Computed substitutions in a minibinder against glycine cleavage system protein H

The most distinctive feature of the site was a phenylalanine in a strand of the target, met by a strand of the binder and by several of its nonpolar side chains. The target was glycine cleavage system protein H from Lactobacillaceae, a small protein that carries reaction intermediates between the enzymes of glycine breakdown. The binder was a minibinder of 68 residues.

Target sequence: MINMAGTIDDSRYFWKARATDGNFRIGLSDAAREEFGEISSVTFSTSDKEIRDGHDFLTLESPNTVSDTTVLHSPESGEVVRFHTELLYQPDLINSADRNKNWIVEVY

Starting design: SIKEINVEFKGFNIKNKDDVEKVKEEIAGEVGMKPEDLSLIIAIKKDNEVSLVFKDKNGEEYRVTFPQ

Predicted structure:
């Protein structure tokens, strides 16, 4: 993977799993946390009610960073059920290895 | 279907939970329910615009949009 503009387009940075309601959750993998370090801010930057493969969906910031805003491209296309909006107020949840905390979006 | 709700809010900050709560209260008053019955399910920032979607206990969805 080459990060030429601070954009990451690598599906290994995400996990996907079926949620209890039958939909699917996508979250930040262990590999991503190892590579990015501690994340201090999360913003959702996708189209209304959908994610699109290879398009922006998540912007991350880290406190160790001069210019370390990282834009993640979505690993797939799908229709959004909900974002994990608590990440806006408690970004430290995304730093957890617990998939109930580090999930980003739920899709149909 | 999703219902568009008009809410005026100068300087809305998506990361300010109090701002979000005030919008929730405005929507609840507009549609005739308690704020506790609305949940924020989508909050996105794109193209200098913020969009929020709230969902009620019956599954109805309400969208508000603010310029940034």
């Amino acid at each position: 993977m080459i990060n030429m503009a601070g954009t990451i387009d690598d599906s290994r940075y995400f996990w996907k799993a079926r949620a209890t309601d039958g939909n699917f959750r996508i979250g930040l993998s262990d590999a991503a946390r190892e590579e990015f370090g501690e994340i201090s801010s999360v913003t959702f930057s996708t189209s209304d009610k959908e994610i699109r493969d290879g398009h922006d969906f998540l912007t991350l910031e880290s406190p160790n960073t001069v210019s370390d805003t990282t834009v993640l491209h979505s690993p797939e296309s799908g229709e959004v059920v909900r974002f994990h909006t608590e990440l806006l107020y408690q970004p430290d949840l995304i730093n957890s290895a617990d998939r109930n905390k580090n999930w980003i979006v739920e899709v149909y | 279907s999703i219902k568009e709700i008009n809410v005026e809010f100068k300087g809305f900050n998506i990361k300010n939970k109090d701002d979000v709560e005030k919008v929730k209260e405005e929507i609840a008053g507009e549609v005739g329910m308690k704020p506790e019955d609305l949940s924020l399910i989508i909050a996105i920032k794109k193209d200098n615009e913020v969009s929020l979607v709230f969902k009620d206990k019956n599954g109805e969805e309400y969208r508000v949009t603010f310029p940034q």

That phenylalanine was Phe83. In the starting design the backbone of binder Ile41 hydrogen-bonded with its backbone, while the side chains of binder Ile42 and Ile44 lay against it. The same binder strand continued to Lys45, whose backbone paired with that of target Phe44. Around this core the target offered a short helix with Thr85, Glu86, Leu88 and Tyr89, and a polar loop running from Ser45 to Lys49. Binder Ile14, Lys15 and Lys17 faced the strand and helix, and binder Leu40 rested on Thr85. Binder Glu61 and Arg63, on a third strand, formed salt bridges with target Lys49 and Asp48.

All structures, gains, losses and neutral results described here were computed, not measured. Each candidate was built from the best design so far and compared with it.

1. The first candidate carried the substitution I14L, in the loop before the binder's first helix. Ile14 rested on target Leu88, and its backbone hydrogen-bonded with Tyr89. The I14L variant was predicted to associate with the target about as readily as the best design so far, which was therefore retained. Leu14 kept both contacts. The likely reason is that leucine and isoleucine are similar in size and equally nonpolar.

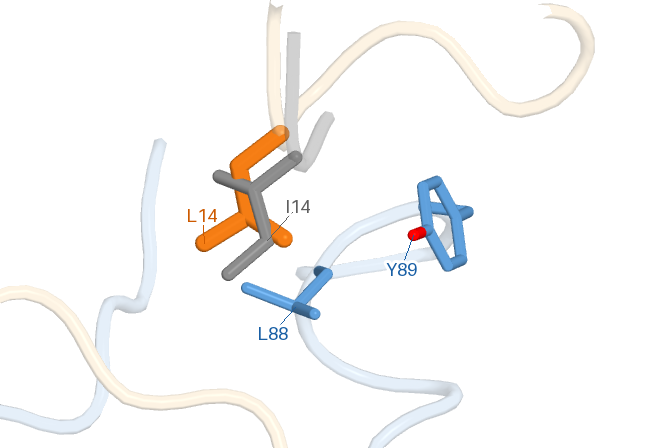
Close-up of I14L, with the old side chain in gray, the new one in orange and target residues Leu88 and Tyr89 in blue. These views use one predicted model apiece and draw its polar contacts as dashes; a bond that most other predictions lack is treated as absent in the text.

2. The next substitution was K17Q, in the first helix of the binder. Lys17 formed a salt bridge with target Glu86 and lay against Tyr89. Judged against the best design so far, the K17Q variant's predicted hold on the target was far looser, and the substitution was dropped. The binder settled in a different pose, in which Gln17 made only marginal contact with target Asp56. Glutamine has no charge with which to answer Glu86, and this probably contributed to the loss.

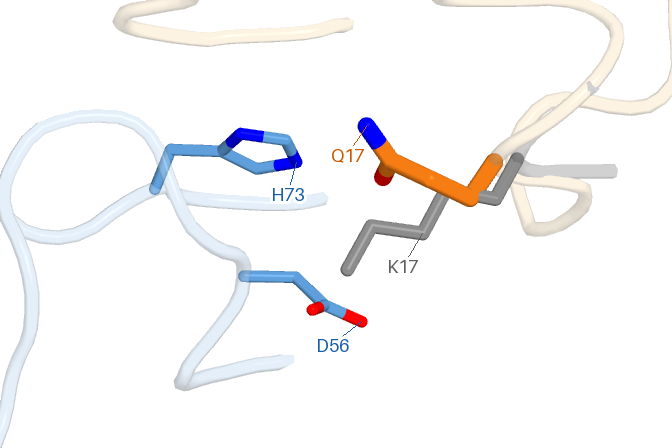
Close-up of K17Q, with the old binder laid onto the new pose and target residues Asp56 and His73 drawn.

3. This candidate combined K45L, on the first strand, with K55R, on the second. Lys45 lay against target Thr43 and paired through its backbone with Phe44, whereas Lys55 had no steady contact with the target. Under K45L and K55R together, the interface was predicted to become stronger, and both substitutions were carried forward. Leu45 preserved the contacts of Lys45. The side chain of Arg55 hydrogen-bonded to the backbone of target Val81, although it also sat near the like charges of Lys49 and Arg82. The new hydrogen bond may have helped, but the two changes were not separated, so neither can be given the credit.

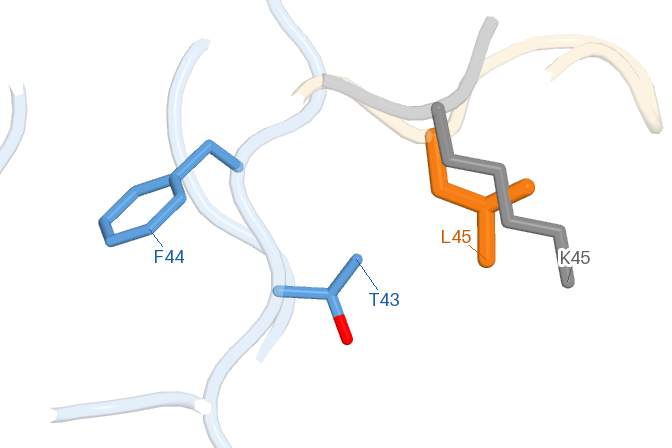
Close-up of K45L, with target residues Thr43 and Phe44 drawn.

4. Two substitutions were again made together: K15S, in the loop before the first helix, and R63W, on the third strand. Lys15 hydrogen-bonded with target Ser41, and Arg63 formed a salt bridge with Asp48. The model indicated that the pair greatly weakened the interface with the target, and the best design so far was kept. In a different pose, Ser15 only grazed target Phe44 and Thr46, and Trp63 found no steady partner. Serine is much shorter than lysine and tryptophan carries no charge, so either change could have done harm; this candidate could not tell them apart.

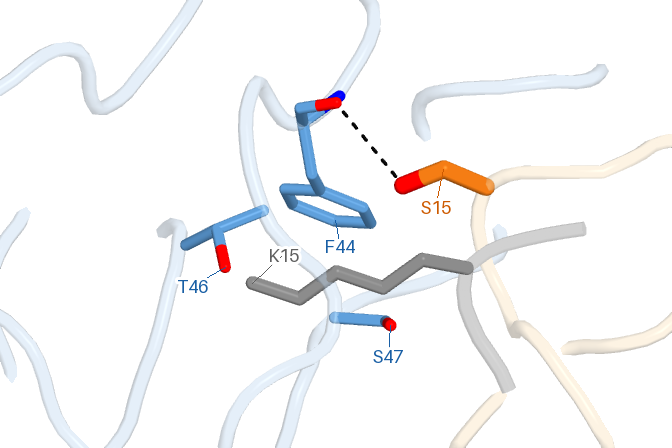
Close-up of K15S, with the old binder laid onto the new pose and target residues Phe44, Thr46 and Ser47 drawn.

5. The substitution L40Q fell on the first strand of the binder, where Leu40 rested against target Thr85. In this binder, L40Q was predicted to reduce binding severely, and it was not adopted. No reliable placement of the variant on the target emerged, so there were no new contacts to interpret. A plausible cause is the exchange of a nonpolar side chain for a polar one at a packed position.

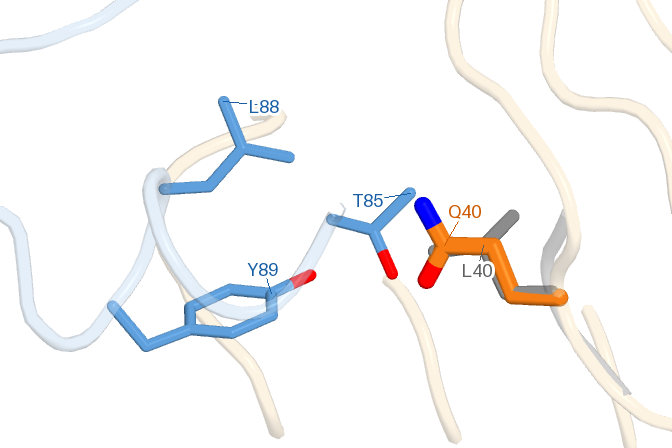
Close-up of L40Q, with the variant laid onto the earlier design's pose and target residues Thr85, Leu88 and Tyr89 drawn.

6. I14L was tried again, now in the background that contained Leu45 and Arg55. In that background Ile14 made only slight contact with target Leu88 and Tyr89. The variant was predicted to associate with the target far less readily than the best design so far, which remained unchanged. The model gave no dependable pose. The same substitution had been neutral in the starting design, and the contacts do not explain the difference; it shows only that the effect depended on the surrounding sequence.

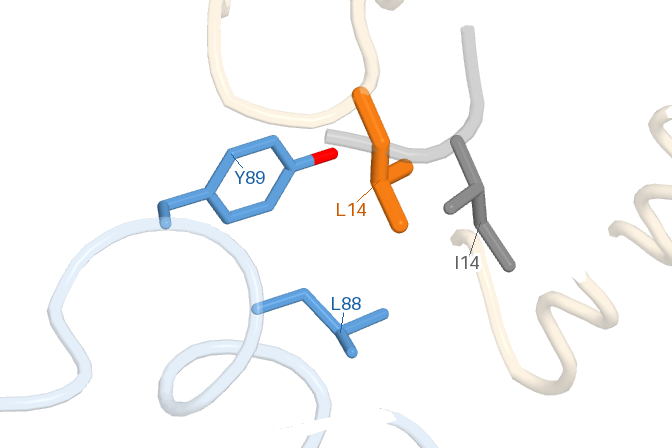
Close-up of I14L in the later background, with target residues Leu88 and Tyr89 drawn.

7. R63Y changed the third strand of the binder, where Arg63 formed a salt bridge with target Asp48. Judged against the best design so far, the predicted hold of the R63Y variant on the target was far looser, and Arg63 was retained. Tyr63 had no steady contact with the target. Tyrosine is neutral, so the loss of the charge pairing with Asp48 is the probable reason. The same loss may have contributed to the failure of R63W in the earlier pair.

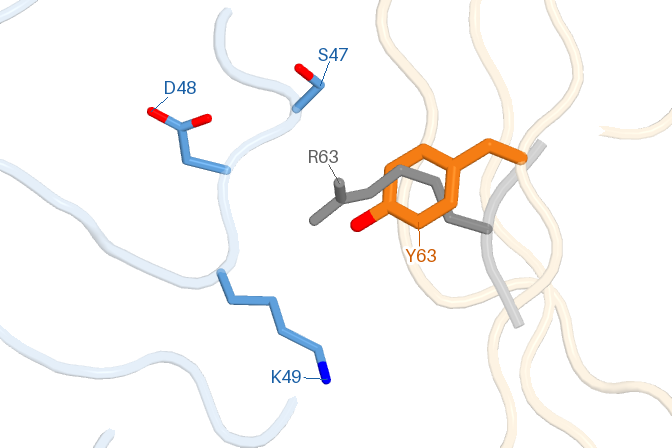
Close-up of R63Y, with target residues Ser47, Asp48 and Lys49 drawn.

8. This candidate joined I44W, on the first strand, to E61Q, on the third. Ile44 lay against target Thr46, Asp48 and Phe83, while Glu61 formed a salt bridge with Lys49. Under I44W and E61Q, the interface was predicted to become far weaker, and neither substitution was kept. No confident arrangement with the target was obtained. Tryptophan is much larger than isoleucine, and glutamine lacks the charge of glutamate; either could have been responsible, and the pair leaves the matter open.

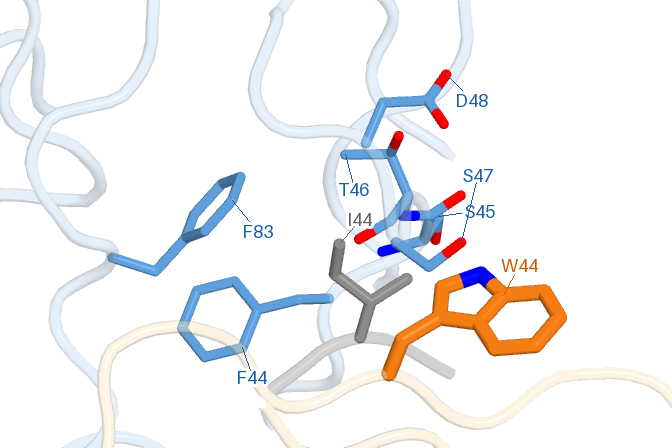
Close-up of I44W, with target residues Phe44, Ser45, Thr46, Ser47, Asp48 and Phe83 drawn.

9. L40F and E61L were introduced together. Leu40, on the first strand, rested on target Thr85, and Glu61, on the third, held its salt bridge with Lys49. The model indicated that the two substitutions greatly weakened the interface with the target, so the best design so far stood. Once more the variant could not be placed with confidence. Leucine cannot pair with the charge of Lys49, which may account for part of the loss, but the contribution of Phe40 could not be isolated.

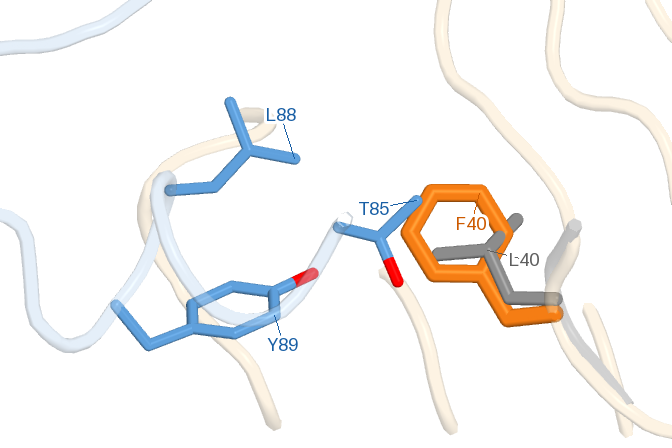
Close-up of L40F, with the variant laid onto the earlier design's pose and target residues Thr85, Leu88 and Tyr89 drawn.

10. L45Q altered the first-strand position that had previously been changed from lysine. Leu45 lay against target Thr43, and its backbone paired with that of Phe44. In this binder, L45Q was predicted to reduce binding severely, and Leu45 was retained. The pose shifted, so that the backbone of residue 45 paired with target Thr69 instead. The contacts do not fully explain this, because the polar lysine of the starting design had held the original place, albeit without Arg55 beside it.

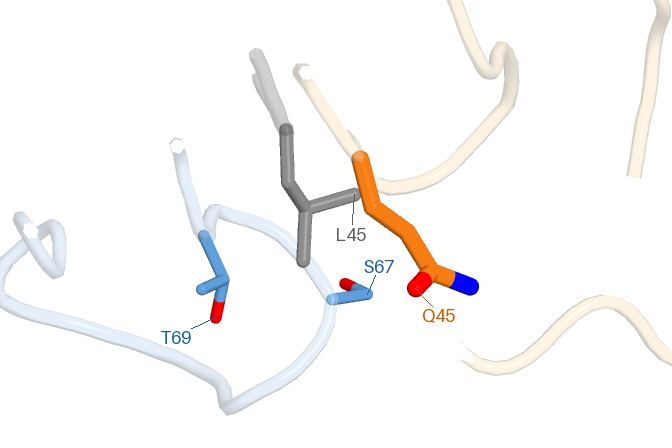
Close-up of L45Q, with the old binder laid onto the new pose and target residues Ser67 and Thr69 drawn.

11. I44H placed a histidine on the first strand, where Ile44 touched target Thr46, Asp48 and Phe83. The variant was predicted to associate with the target less readily than the best design so far, a plain loss though not among the largest, and it was set aside. The side chain of His44 hydrogen-bonded to the backbone of target Ser45 and lay against Ser45, Thr46 and Ser47. Elsewhere Glu61 gained packing on Lys49, but Arg63 lost its salt bridge with Asp48. The new polar contacts probably did not repay the loss of nonpolar contact with Phe83 and of that charge pair.

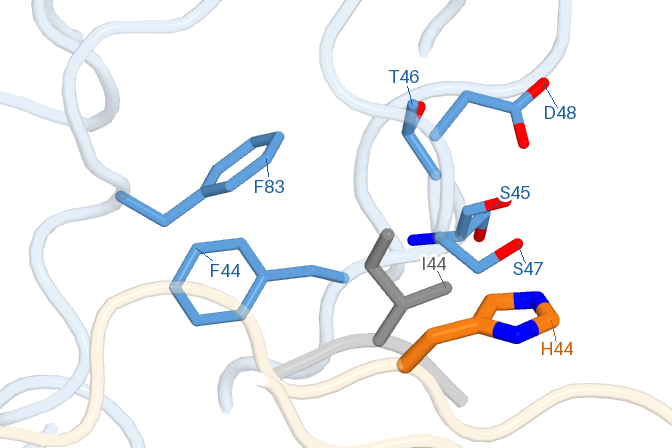
Close-up of I44H, with target residues Phe44, Ser45, Thr46, Ser47, Asp48 and Phe83 drawn.

12. L40H returned to the first-strand position at which Leu40 rested on target Thr85. Judged against the best design so far, the L40H variant's predicted hold on the target was far looser, and leucine remained. No trustworthy pose was found. Histidine, like the glutamine tried earlier, is more polar than leucine, which suggests that this position depended on a nonpolar side chain.

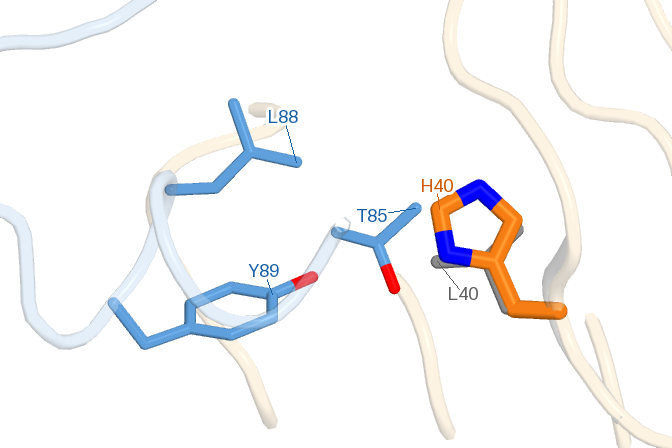
Close-up of L40H, with the variant laid onto the earlier design's pose and target residues Thr85, Leu88 and Tyr89 drawn.

13. E61L was examined alone, on the third strand, where Glu61 formed a salt bridge with target Lys49. Under E61L, the interface was predicted to become far weaker, and glutamate was kept. The binder adopted a different pose, with Leu61 lying against target Arg12. The loss of a negative charge opposite Lys49 is the likely reason. This substitution was therefore damaging without L40F, whose own effect remained unknown.

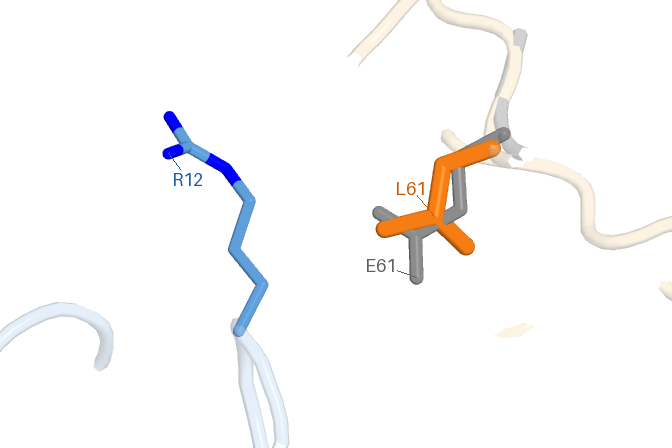
Close-up of E61L, with the old binder laid onto the new pose and target residue Arg12 drawn.

14. S39E changed a residue at the start of the first strand. Ser39 had no steady contact with the target. The model indicated that S39E strengthened the interface with the target, and the substitution was carried forward. Glu39 formed a salt bridge with target Arg82. The attraction between opposite charges, at a position that had previously contributed no steady contact, probably accounts for the gain.

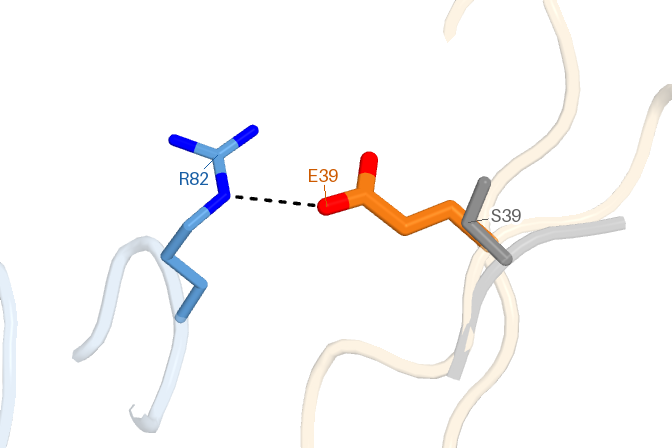
Close-up of S39E, with target residue Arg82 drawn.

15. I14W put a large aromatic side chain in the loop before the first helix, where Ile14 lightly touched target Leu88 and Tyr89. In this binder, I14W was predicted to reduce binding severely, and isoleucine was retained. The variant had no dependable pose. Tryptophan may have been too bulky, but leucine, close in size to isoleucine, had also failed in a closely related background, so bulk alone is not a sufficient explanation.

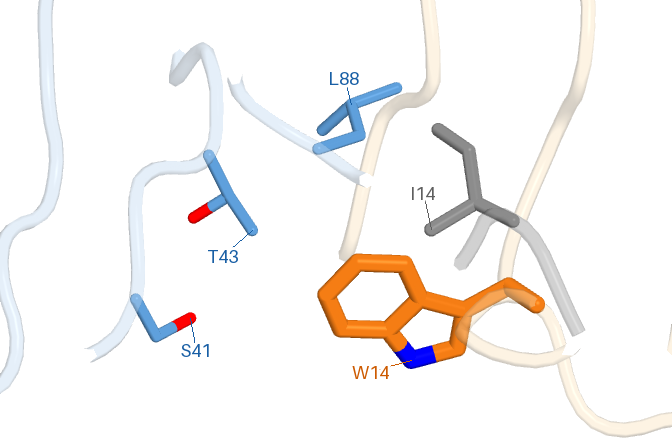
Close-up of I14W, with target residues Ser41, Thr43 and Leu88 drawn.

16. K46W lay at the end of the first strand, where Lys46 made only slight contact with target Ser45 and Thr46. The variant was predicted to associate with the target far less readily than the best design so far, and it was rejected. Trp46 nevertheless rested against Thr46 and Ser47, a fuller contact than that of lysine. The local contacts therefore do not explain the loss.

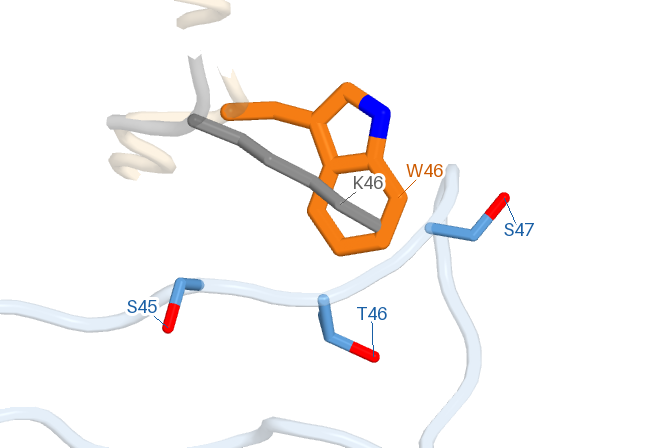
Close-up of K46W, with target residues Ser45, Thr46 and Ser47 drawn.

17. I41Q affected the middle of the first strand, where Ile41 lay against target Arg82 and paired through its backbone with Phe83. Judged against the best design so far, the I41Q variant's predicted hold on the target was far looser, and isoleucine was kept. Gln41 preserved both contacts and added a hydrogen bond to Arg82, but the salt bridge between Glu39 and Arg82 disappeared. A neutral hydrogen bond was probably a poor exchange for that charge pair.

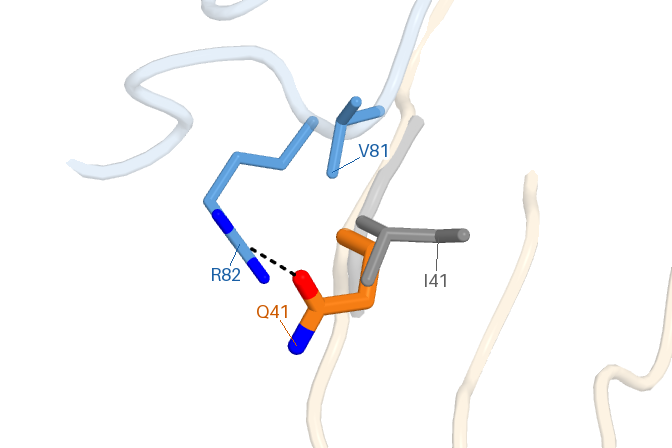
Close-up of I41Q, with target residues Val81 and Arg82 drawn.

18. K15Y returned to the loop before the first helix, where Lys15 hydrogen-bonded with target Ser41. Under K15Y, the interface was predicted to become stronger, and the substitution was carried forward. Tyr15 hydrogen-bonded with target Thr43 and lay against Leu88. Tyrosine combines a largely nonpolar ring with a polar hydroxyl group, which probably suited a site where Leu88 lies close to polar strand residues.

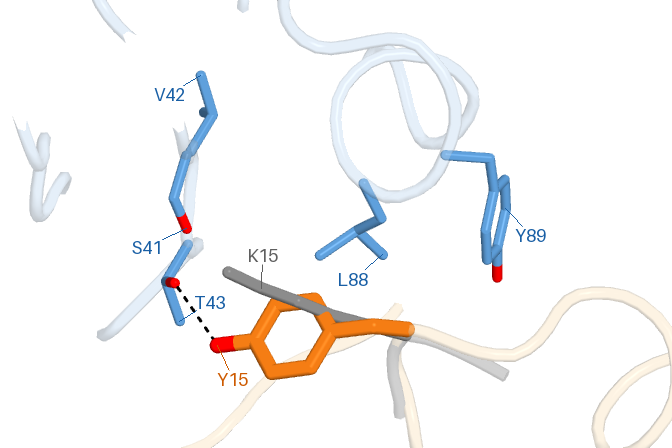
Close-up of K15Y, with target residues Ser41, Val42, Thr43, Leu88 and Tyr89 drawn.

19. I42M altered the first strand, where Ile42 lay against target Lys49, Val80 and Phe83. The model indicated that I42M left the interface with the target essentially intact, and the best design so far was retained. Met42 kept all three contacts, and neighbouring Ile44 gained contact with target Phe44. Methionine is also nonpolar and of comparable size, which probably explains the small effect.

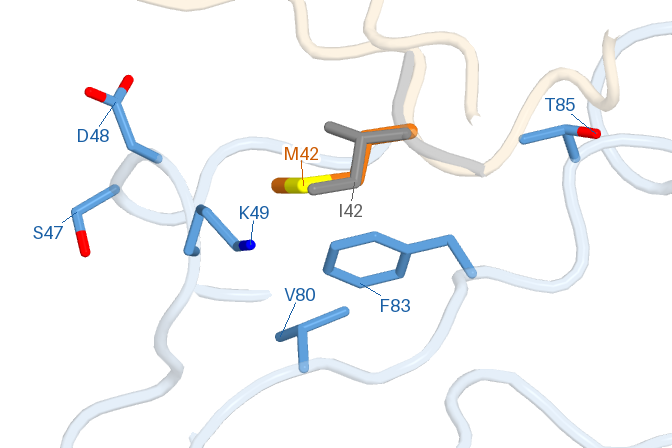
Close-up of I42M, with target residues Ser47, Asp48, Lys49, Val80, Phe83 and Thr85 drawn.

The overall best design was thus the one reached with K15Y. It differed from the starting design by K15Y, S39E, K45L and K55R, and its predicted binding was far better.

Final design: SIKEINVEFKGFNIYNKDDVEKVKEEIAGEVGMKPEDLELIIAILKDNEVSLVFRDKNGEEYRVTFPQ

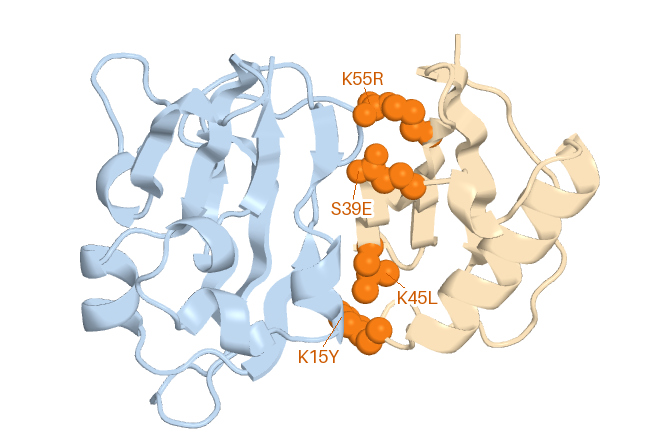
The whole final complex, with the target in pale blue, the binder in pale orange and the side chains that differ from the starting design as orange spheres.

Taken together, the predictions favored a binder whose first strand paired with target Phe83 and Phe44 and presented nonpolar side chains along its length. Leucine was preferred at position 40, where glutamine and histidine both failed; phenylalanine was tried only beside a harmful change. At position 42, isoleucine and methionine served equally well. Isoleucine was favored over histidine at 44 and over glutamine at 41, and leucine over glutamine at 45. The advantage of Leu45 over the original lysine was never separated from that of Arg55.

Around this strand, the predictions favored charges opposite to those of the target: Lys17 for Glu86, Glu39 for Arg82 and Glu61 for Lys49. Neutral replacements of Lys17 and Glu61 were costly. Arg63 was also better left alone, since its replacement by tyrosine was harmful, although its salt bridge with Asp48 was not among the contacts of the final design. At position 15, tyrosine was favored for reaching both Thr43 and Leu88.

The changes to avoid were polar side chains at the packed strand positions, neutral ones at the salt bridges, and tryptophan at positions 14 and 46, the latter for reasons the contacts did not reveal. Position 14 calls for particular caution, because leucine was neutral there in one background and harmful in another. A substitution at this site is therefore best judged again whenever its surroundings change.